# Substitutions in a minibinder against a DUF4283 domain-containing protein

The target is a DUF4283 domain-containing protein from Triticinae.

Target sequence: MKWSAVGKAFSPRPFNKTVLEKTMQRAWGLHHEARFRDMGDNIFAVHFGSEGDWRHAMSNGPWQFDFNVLVLKEYDSNVRPSEMIFDKVDVWVRVTDLPPGKRTESFGRALGNWLGEVIKVDVDKDGMARGNQLRVRARISIFEPLVRVFFLKATQEENNRT

Starting binder sequence: SSKAYEIIAKILEEAAGASEKEILKTIRKYVKKYEKSFGKEDVLAIIVLLGNIIKTLKDKDVIKDIKKIAKKLAKKFPKSKDVQNQLKKVLKL

The two are predicted to dock like this:
């Protein structure tokens, strides 16, 4: 199914589907209504109304619901819900006060590898940061203490950039 | 507190891509500068980072010295199971 994702809300209690829908449509800033399906165990499938909405939700986490981590993954119809693994979250790490010569993809990758898996480094086509800071997209385990340091900071920064 | 974020950012900024001895020097610099202000969550995050750094290193003396830093940090919270468990993971590297 096109423009789909699966997610898990790490709330200590079951989510209410209507509340999840309203909250995440607002948090994601969707232009088209998304449809949610409850899959049990705080796991849901979501079907976005446009490719733009889907790409935004998949690329611009971290997300939260009910003050807890919400993990999104690409939908894979070949995986049973009981076998789905939601153990990592992608975060933007922002590095400031770098000399211009270090605002590069290779430096960002070296830096990000100490945090987790590097997904990408935010550089232009010349390989340079688009401003006074270098942003690294890193995939970090939600079960490691390191995520607590970056998750709230990264969420606040993304929310403040609208 | 957010002291761990600040220290991790400075270590990343100054030490990524540097020689192993310069990485150690940078770690020592920023841990010493902020260690009096560390809470438990700060120590946990820094010990995790030190472990991740060790995985990229080959110099046995640098690795040994980074492990010493992790041990010193963990001593601040000797009754914390989380801190002691994280230290054990790092010492196995």
């Amino acid at each position: 199914m096109k423009w789909s994702a699966v997610g898990k809300a790490f709330s200590p209690r079951p989510f209410n589907k209507t509340v999840l829908e309203k909250t995440m449509q607002r948090a994601w800033g969707l232009h088209h209504e998304a449809r949610f399906r409850d899959m049990g165990d705080n796991i849901f499938a979501v079907h976005f109304g446009s490719e733009g909405d889907w790409r935004h939700a998949m690329s611009n986490g971290p997300w939260q619901f009910d003050f807890n981590v919400l993990v999104l993954k690409e939908y894979d119809s070949n995986v049973r819900p009981s076998e789905m693994i939601f153990d990592k979250v992608d975060v933007w790490v922002r590095v400031t006060d770098l000399p211009p010569g270090k605002r590069t993809e290779s430096f960002g990758r070296a830096l990000g590898n100490w945090l987790g898996e590097v997904i990408k480094v935010d550089v232009d086509k010349d390989g340079m940061a688009r401003g006074n800071q270098l942003r690294v997209r890193a995939r970090i385990s939600i079960f490691e203490p390191l995520v607590r340091v970056f998750f709230l900071k990264a969420t606040q920064e993304e929310n403040n950039r609208t | 507190s957010s002291k761990a974020y600040e220290i991790i950012a400075k270590i990343l900024e100054e030490a990524a891509g540097a020689s192993e001895k310069e990485i150690l020097k940078t770690i020592r610099k920023y841990v010493k500068k902020y260690e009096k202000s560390f809470g438990k969550e700060d120590v946990l995050a820094i010990i995790v980072l030190l472990g991740n750094i060790i995985k990229t290193l080959k110099d046995k003396d640098v690795i040994k010295d980074i492990k010493k830093i992790a041990k010193k940090l963990a001593k601040k919270f000797p009754k914390s199971k989380d801190v002691q468990n994280q230290l054990k993971k790092v010492l196995k590297l």

Every structure and outcome here comes from computational prediction, and none is an experimental measurement.

1. The first design carries V48→A, and predicted binding is improved. In the binder's third helix, alanine rests against target P145 and L146 just as valine did. Binder Q86 now also reaches P145, while binder E13 loses touch with target L98. The smaller side chain may let the helix settle more comfortably on this patch. This design becomes the parent sequence.

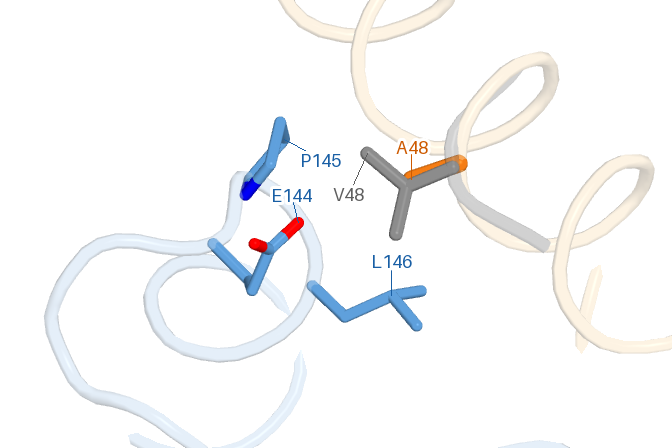
V48→A near target E144, P145 and L146, with the old side chain in gray, the new one in orange and target residues in blue. The close-ups each come from a single predicted structure, whose polar contacts are dashed; some don't hold up in repeat predictions, and the text doesn't count them.

2. With E13→Y/K89→Q, the design ranks worse. E13, in the first helix, contacts target V95 and hydrogen-bonds to the T96 backbone. Tyrosine bonds to the D97 backbone instead and lies against L98. Glutamine at 89 gives up the lysine's marginal contact with target E144. Binder A48 and Q86 also lose target P145, and binder L49 loses target W114. This pair alone cannot show which substitution is responsible, and neither is kept.

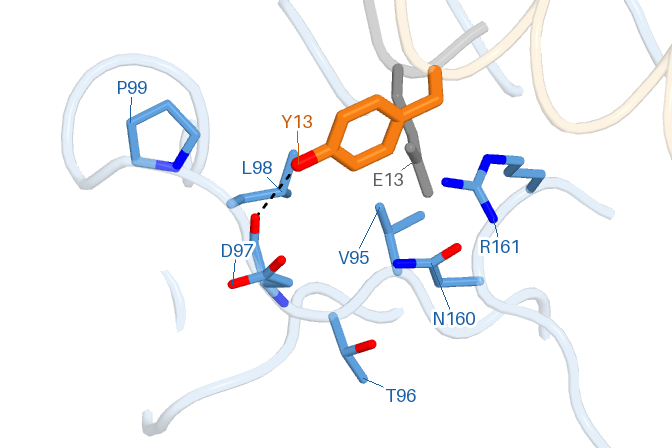
E13→Y beside the target stretch from V95 to P99.

3. Computed binding goes down sharply with Y5→K/E13→D. In the first helix, Y5 spreads its ring across target V149, F150 and K153, whereas lysine retains only V149. Aspartate, one methylene shorter than glutamate, loses target V95 and the bond to T96, and merely grazes K102. Either loss could matter, and the parent sequence stands.

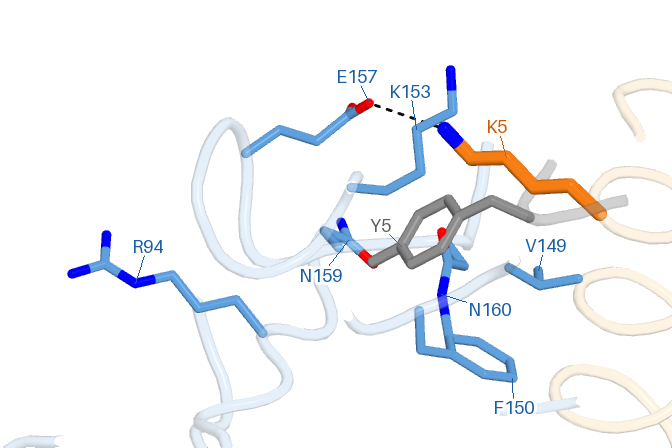
Y5→K with target R94, V149, F150 and K153.

4. E13→Y on its own ranks worse. Tyrosine again exchanges target V95 and T96 for D97 and L98, this time adding a backbone hydrogen bond to K102. Binder I8 and A16 gain contacts, but the A48 contact with target P145 and the L49 contact with target W114 disappear again. The bulky ring may shift the binder at the expense of its third helix. Tyrosine is therefore sufficient for a decline without K89→Q, and it is discarded.

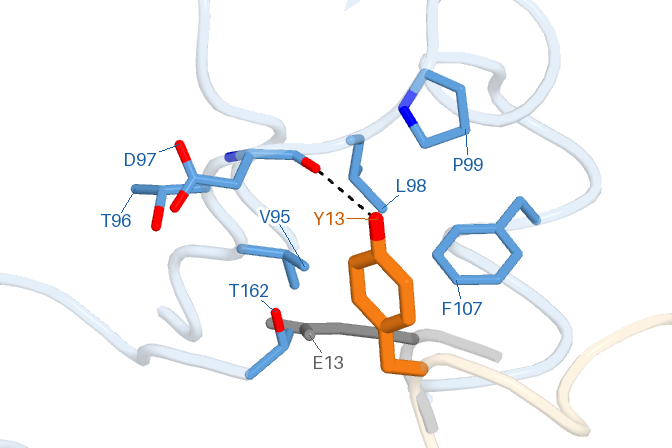
E13→Y among target V95, T96, D97, L98 and F107.

5. The design with A16→V/I53→M ranks better. In the loop after the first helix, A16 touches target F107 and L111, and the larger valine extends this to A110 and W114. Methionine at 53, in the third helix, lies against W114 as isoleucine did. Binder Y5 gains a hydrogen bond to the target R94 backbone, although binder I23 and L49 lose W114. Fuller coverage of the hydrophobic patch by valine is a plausible explanation, but the substitutions are not separated. Both enter the parent sequence.

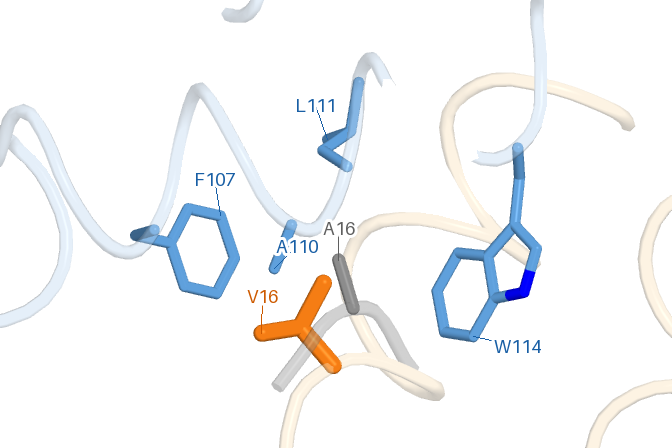
A16→V against target F107, A110, L111 and W114.

6. Predicted binding is reduced by A4→K/M53→I. Near the start of the first helix, lysine turns a faint contact with target V149 into a firmer one. The restored isoleucine still meets target W114, and binder I8, I23 and A48 gain contacts. These changes do not account for the decline. The parent sequence keeps A4 and M53.

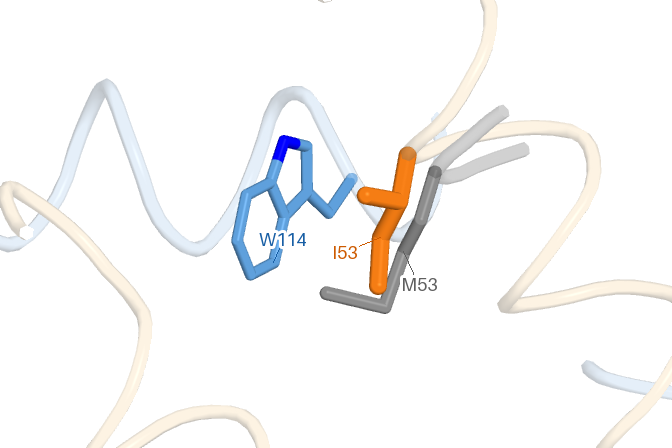
M53→I beside target W114.

7. L12→M/E13→V leaves predicted binding essentially unchanged. Methionine covers the same target residues as leucine, L111, W114 and L115, consistent with their similar size and hydrophobicity. Valine at 13 retains target L98 but loses V95. The pair is tolerated but is not carried forward.

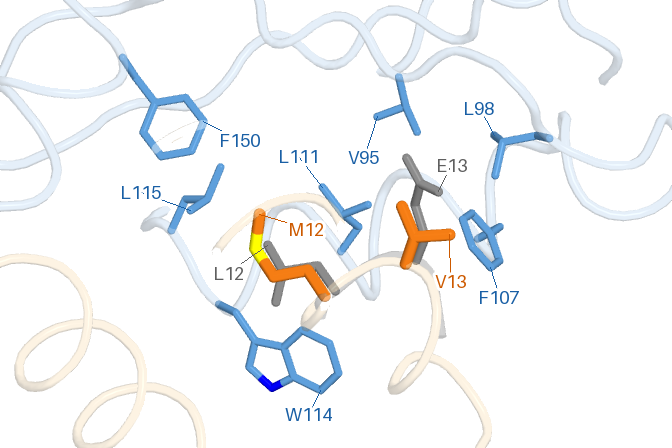
L12→M/E13→V with target V95, L98, L111, W114 and L115.

8. With A9→T/M53→I, computed binding goes up. A9, in the first helix, has no consistent contact with the target, and threonine only brushes R94. Isoleucine at 53 keeps the contact with target W114. Nearby in the first helix, E13 gains hydrogen bonds to the backbone of target T96 and D97, despite approaching the negative D97 side chain. Since M53→I also appears in the lower-ranking design 6, threonine may be helping to position this helix, though it is not tested alone. This design is the new parent sequence.

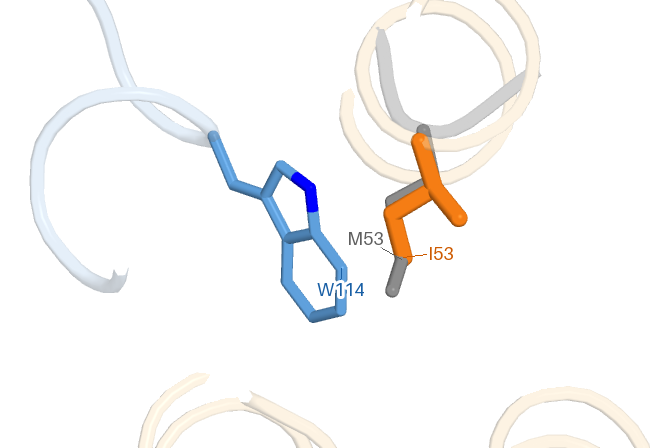
M53→I next to target W114.

9. The design carrying V16→P/A45→F ranks far worse. Proline touches the same target residues as valine but restricts the loop's backbone. In the third helix, A45 only skims target P145, L146 and V149, while phenylalanine presses against P145, R148 and V149. Binder Y5 and E13 lose their bonds to the backbone of target R94 and D97, respectively. Crowding at 45, strain at 16 or both could be responsible. Neither substitution is retained.

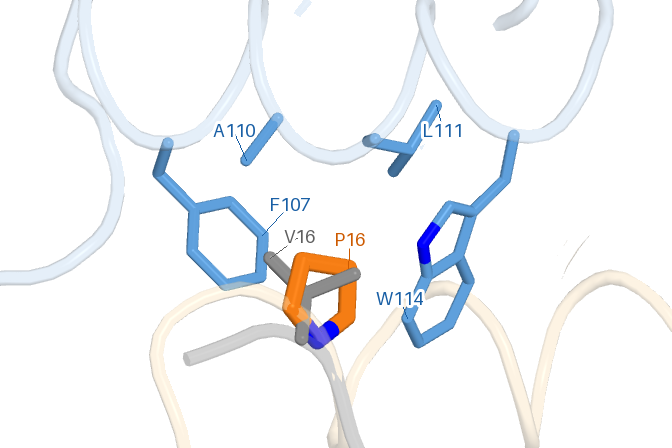
V16→P facing target F107, A110, L111 and W114.

10. A4→K/A45→S makes little difference to predicted binding. Lysine again lies against target V149, and serine preserves alanine's light contacts, suggesting that a small side chain fits at 45. Binder K89 gains a salt bridge to target E144, while binder E13 loses its bonds to the target backbone. The parent sequence is unchanged.

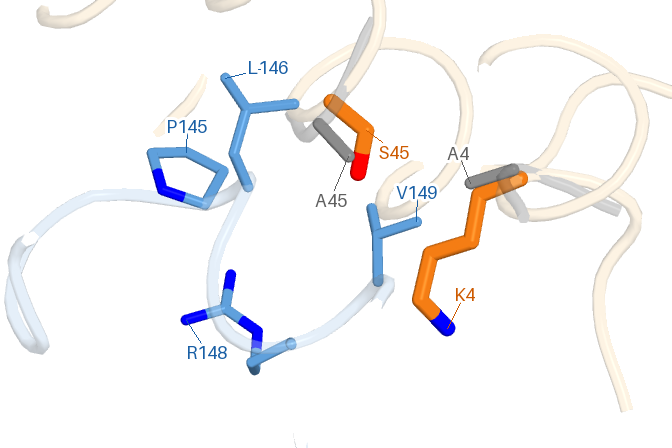
A4→K/A45→S near target P145, L146, R148 and V149.

11. With E13→K/S80→D, the design ranks about the same. Lysine keeps target V95, L98 and the bond to the T96 backbone. It removes the like-charge pairing with D97, but also loses the contact and hydrogen bond there. Binder position 80 lies in a loop and makes no lasting target contact as serine or aspartate. Neither substitution is adopted.

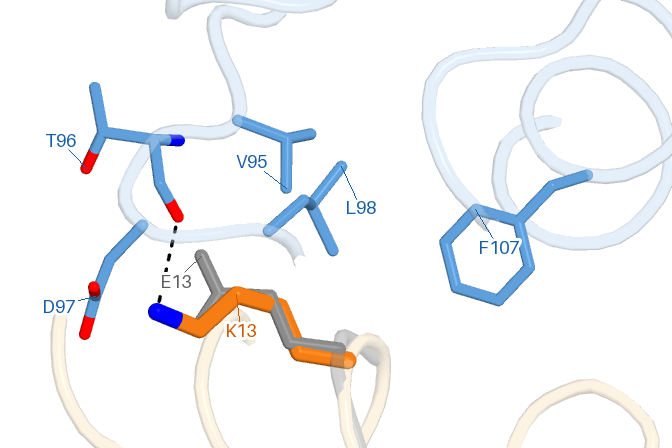
E13→K alongside target V95, T96, D97 and L98.

12. Predicted binding is greatly reduced with E13→D/A45→R. Aspartate holds none of the glutamate's contacts along target V95 to L98. Arginine meets target P145 and V149 and bonds to the P145 backbone. However, binder E41 loses its salt bridge to target R148, and binder Y5 loses its bond to target R94. The result echoes both the aspartate of design 3 and the large residue at 45 in design 9, so the loss cannot be assigned to either alone. The parent sequence stays.

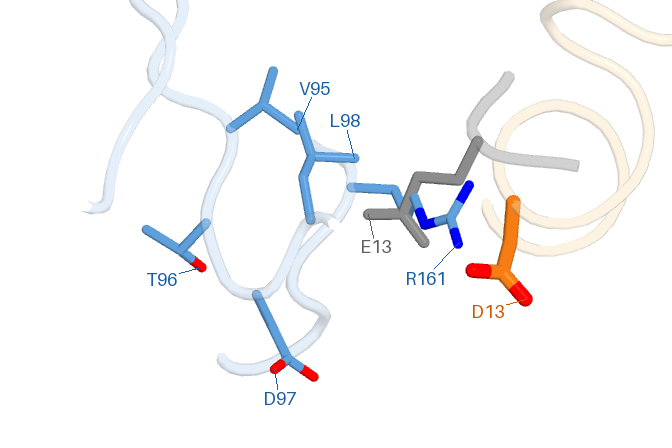
E13→D near target V95, T96, D97 and L98.

13. A4→K alone leaves computed binding about level. Lysine lies against target R148 and V149, binder I8 gains V149, and binder K89 pairs with target E144. These additions bring no clear benefit, so A4 stays. The decline in design 6 may thus reflect M53→I, the combination or that earlier parent sequence.

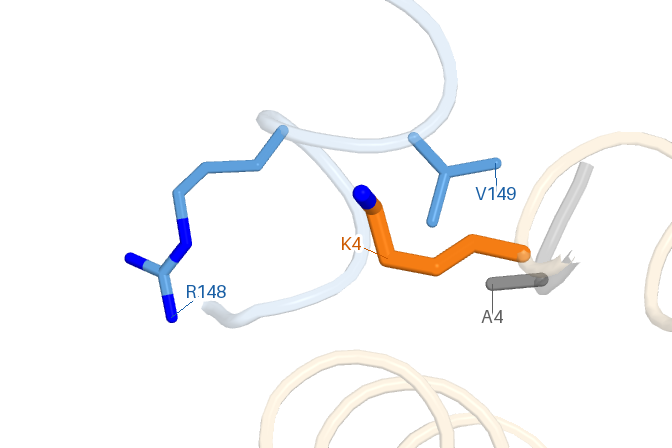
A4→K beside target R148 and V149.

14. Predicted binding is also unchanged by E13→K alone. Lysine again follows target V95 and L98 and bonds to the T96 backbone, while giving up D97. That reversing the charge has so little effect suggests that fit matters more than charge here. E13 is retained.

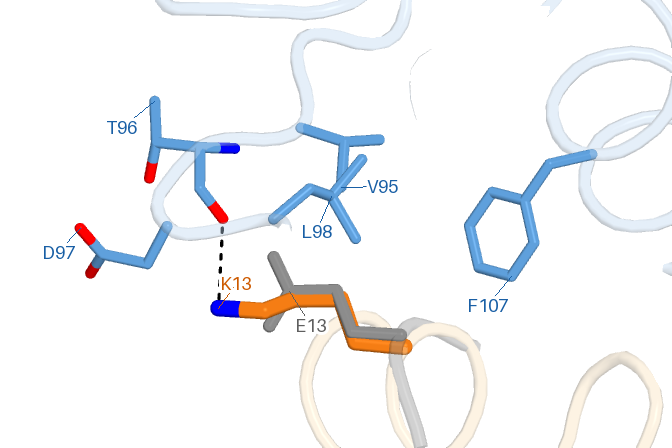
E13→K with target V95, T96, D97, L98 and F107.

15. The S80→D design ranks level with the parent sequence. Neither side chain engages the target, and the only new contact is between binder T9 and target V95. An added charge on this loop appears inconsequential, and it is not kept.

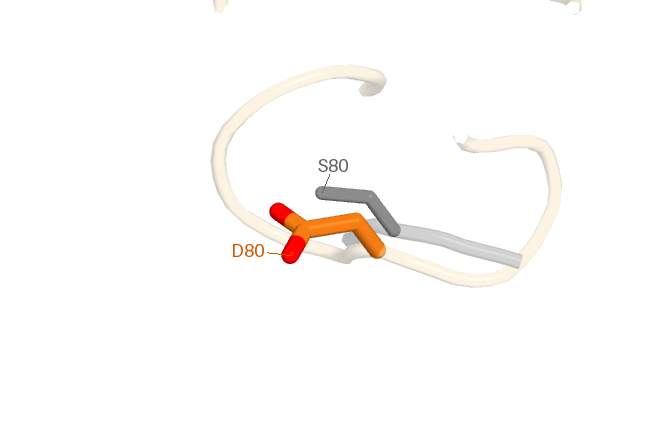
S80→D, with no target residue close enough to be drawn.

Design 8 is the best overall and ranks far better than the starting binder. It carries A9→T/A16→V/V48→A, with position 53 returned to isoleucine.

Final binder sequence: SSKAYEIITKILEEAVGASEKEILKTIRKYVKKYEKSFGKEDVLAIIALLGNIIKTLKDKDVIKDIKKIAKKLAKKFPKSKDVQNQLKKVLKL

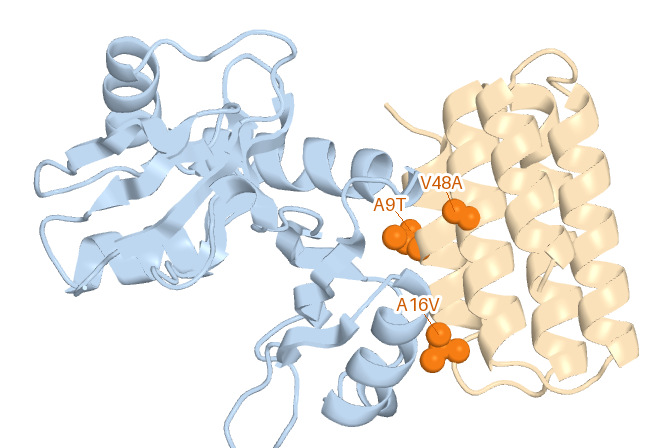
The final complex, with the target in pale blue, the binder in pale orange and side chains that differ from the start as orange spheres.

Against this target, the predictions favor hydrophobic coverage of W114 and its neighbors F107, A110, L111 and L115. Binder L12 and V16 supply much of it, while A15, I23, L49 and I53 surround the tryptophan, and N52 and T56 hydrogen-bond to that residue. Medium-sized aliphatic side chains appear to suit binder positions 12 and 16.

At target P145 and L146, the predictions favor small residues: alanine over valine at binder position 48, and alanine or serine at 45. The best design also keeps the aromatic Y5 across target V149, F150 and K153, E41 paired with target R148, and T9 near target R94. Along target V95 to L98, binder position 13 accepts glutamate or lysine, and valine when paired with L12→M.

Tyrosine at 13 is disfavored on its own. Aspartate at 13, lysine at 5, proline at 16, and phenylalanine or arginine at 45 are also best avoided, although each appears only in paired substitutions that rank far worse. Adding charge at binder position 4 or 80 offers no predicted gain.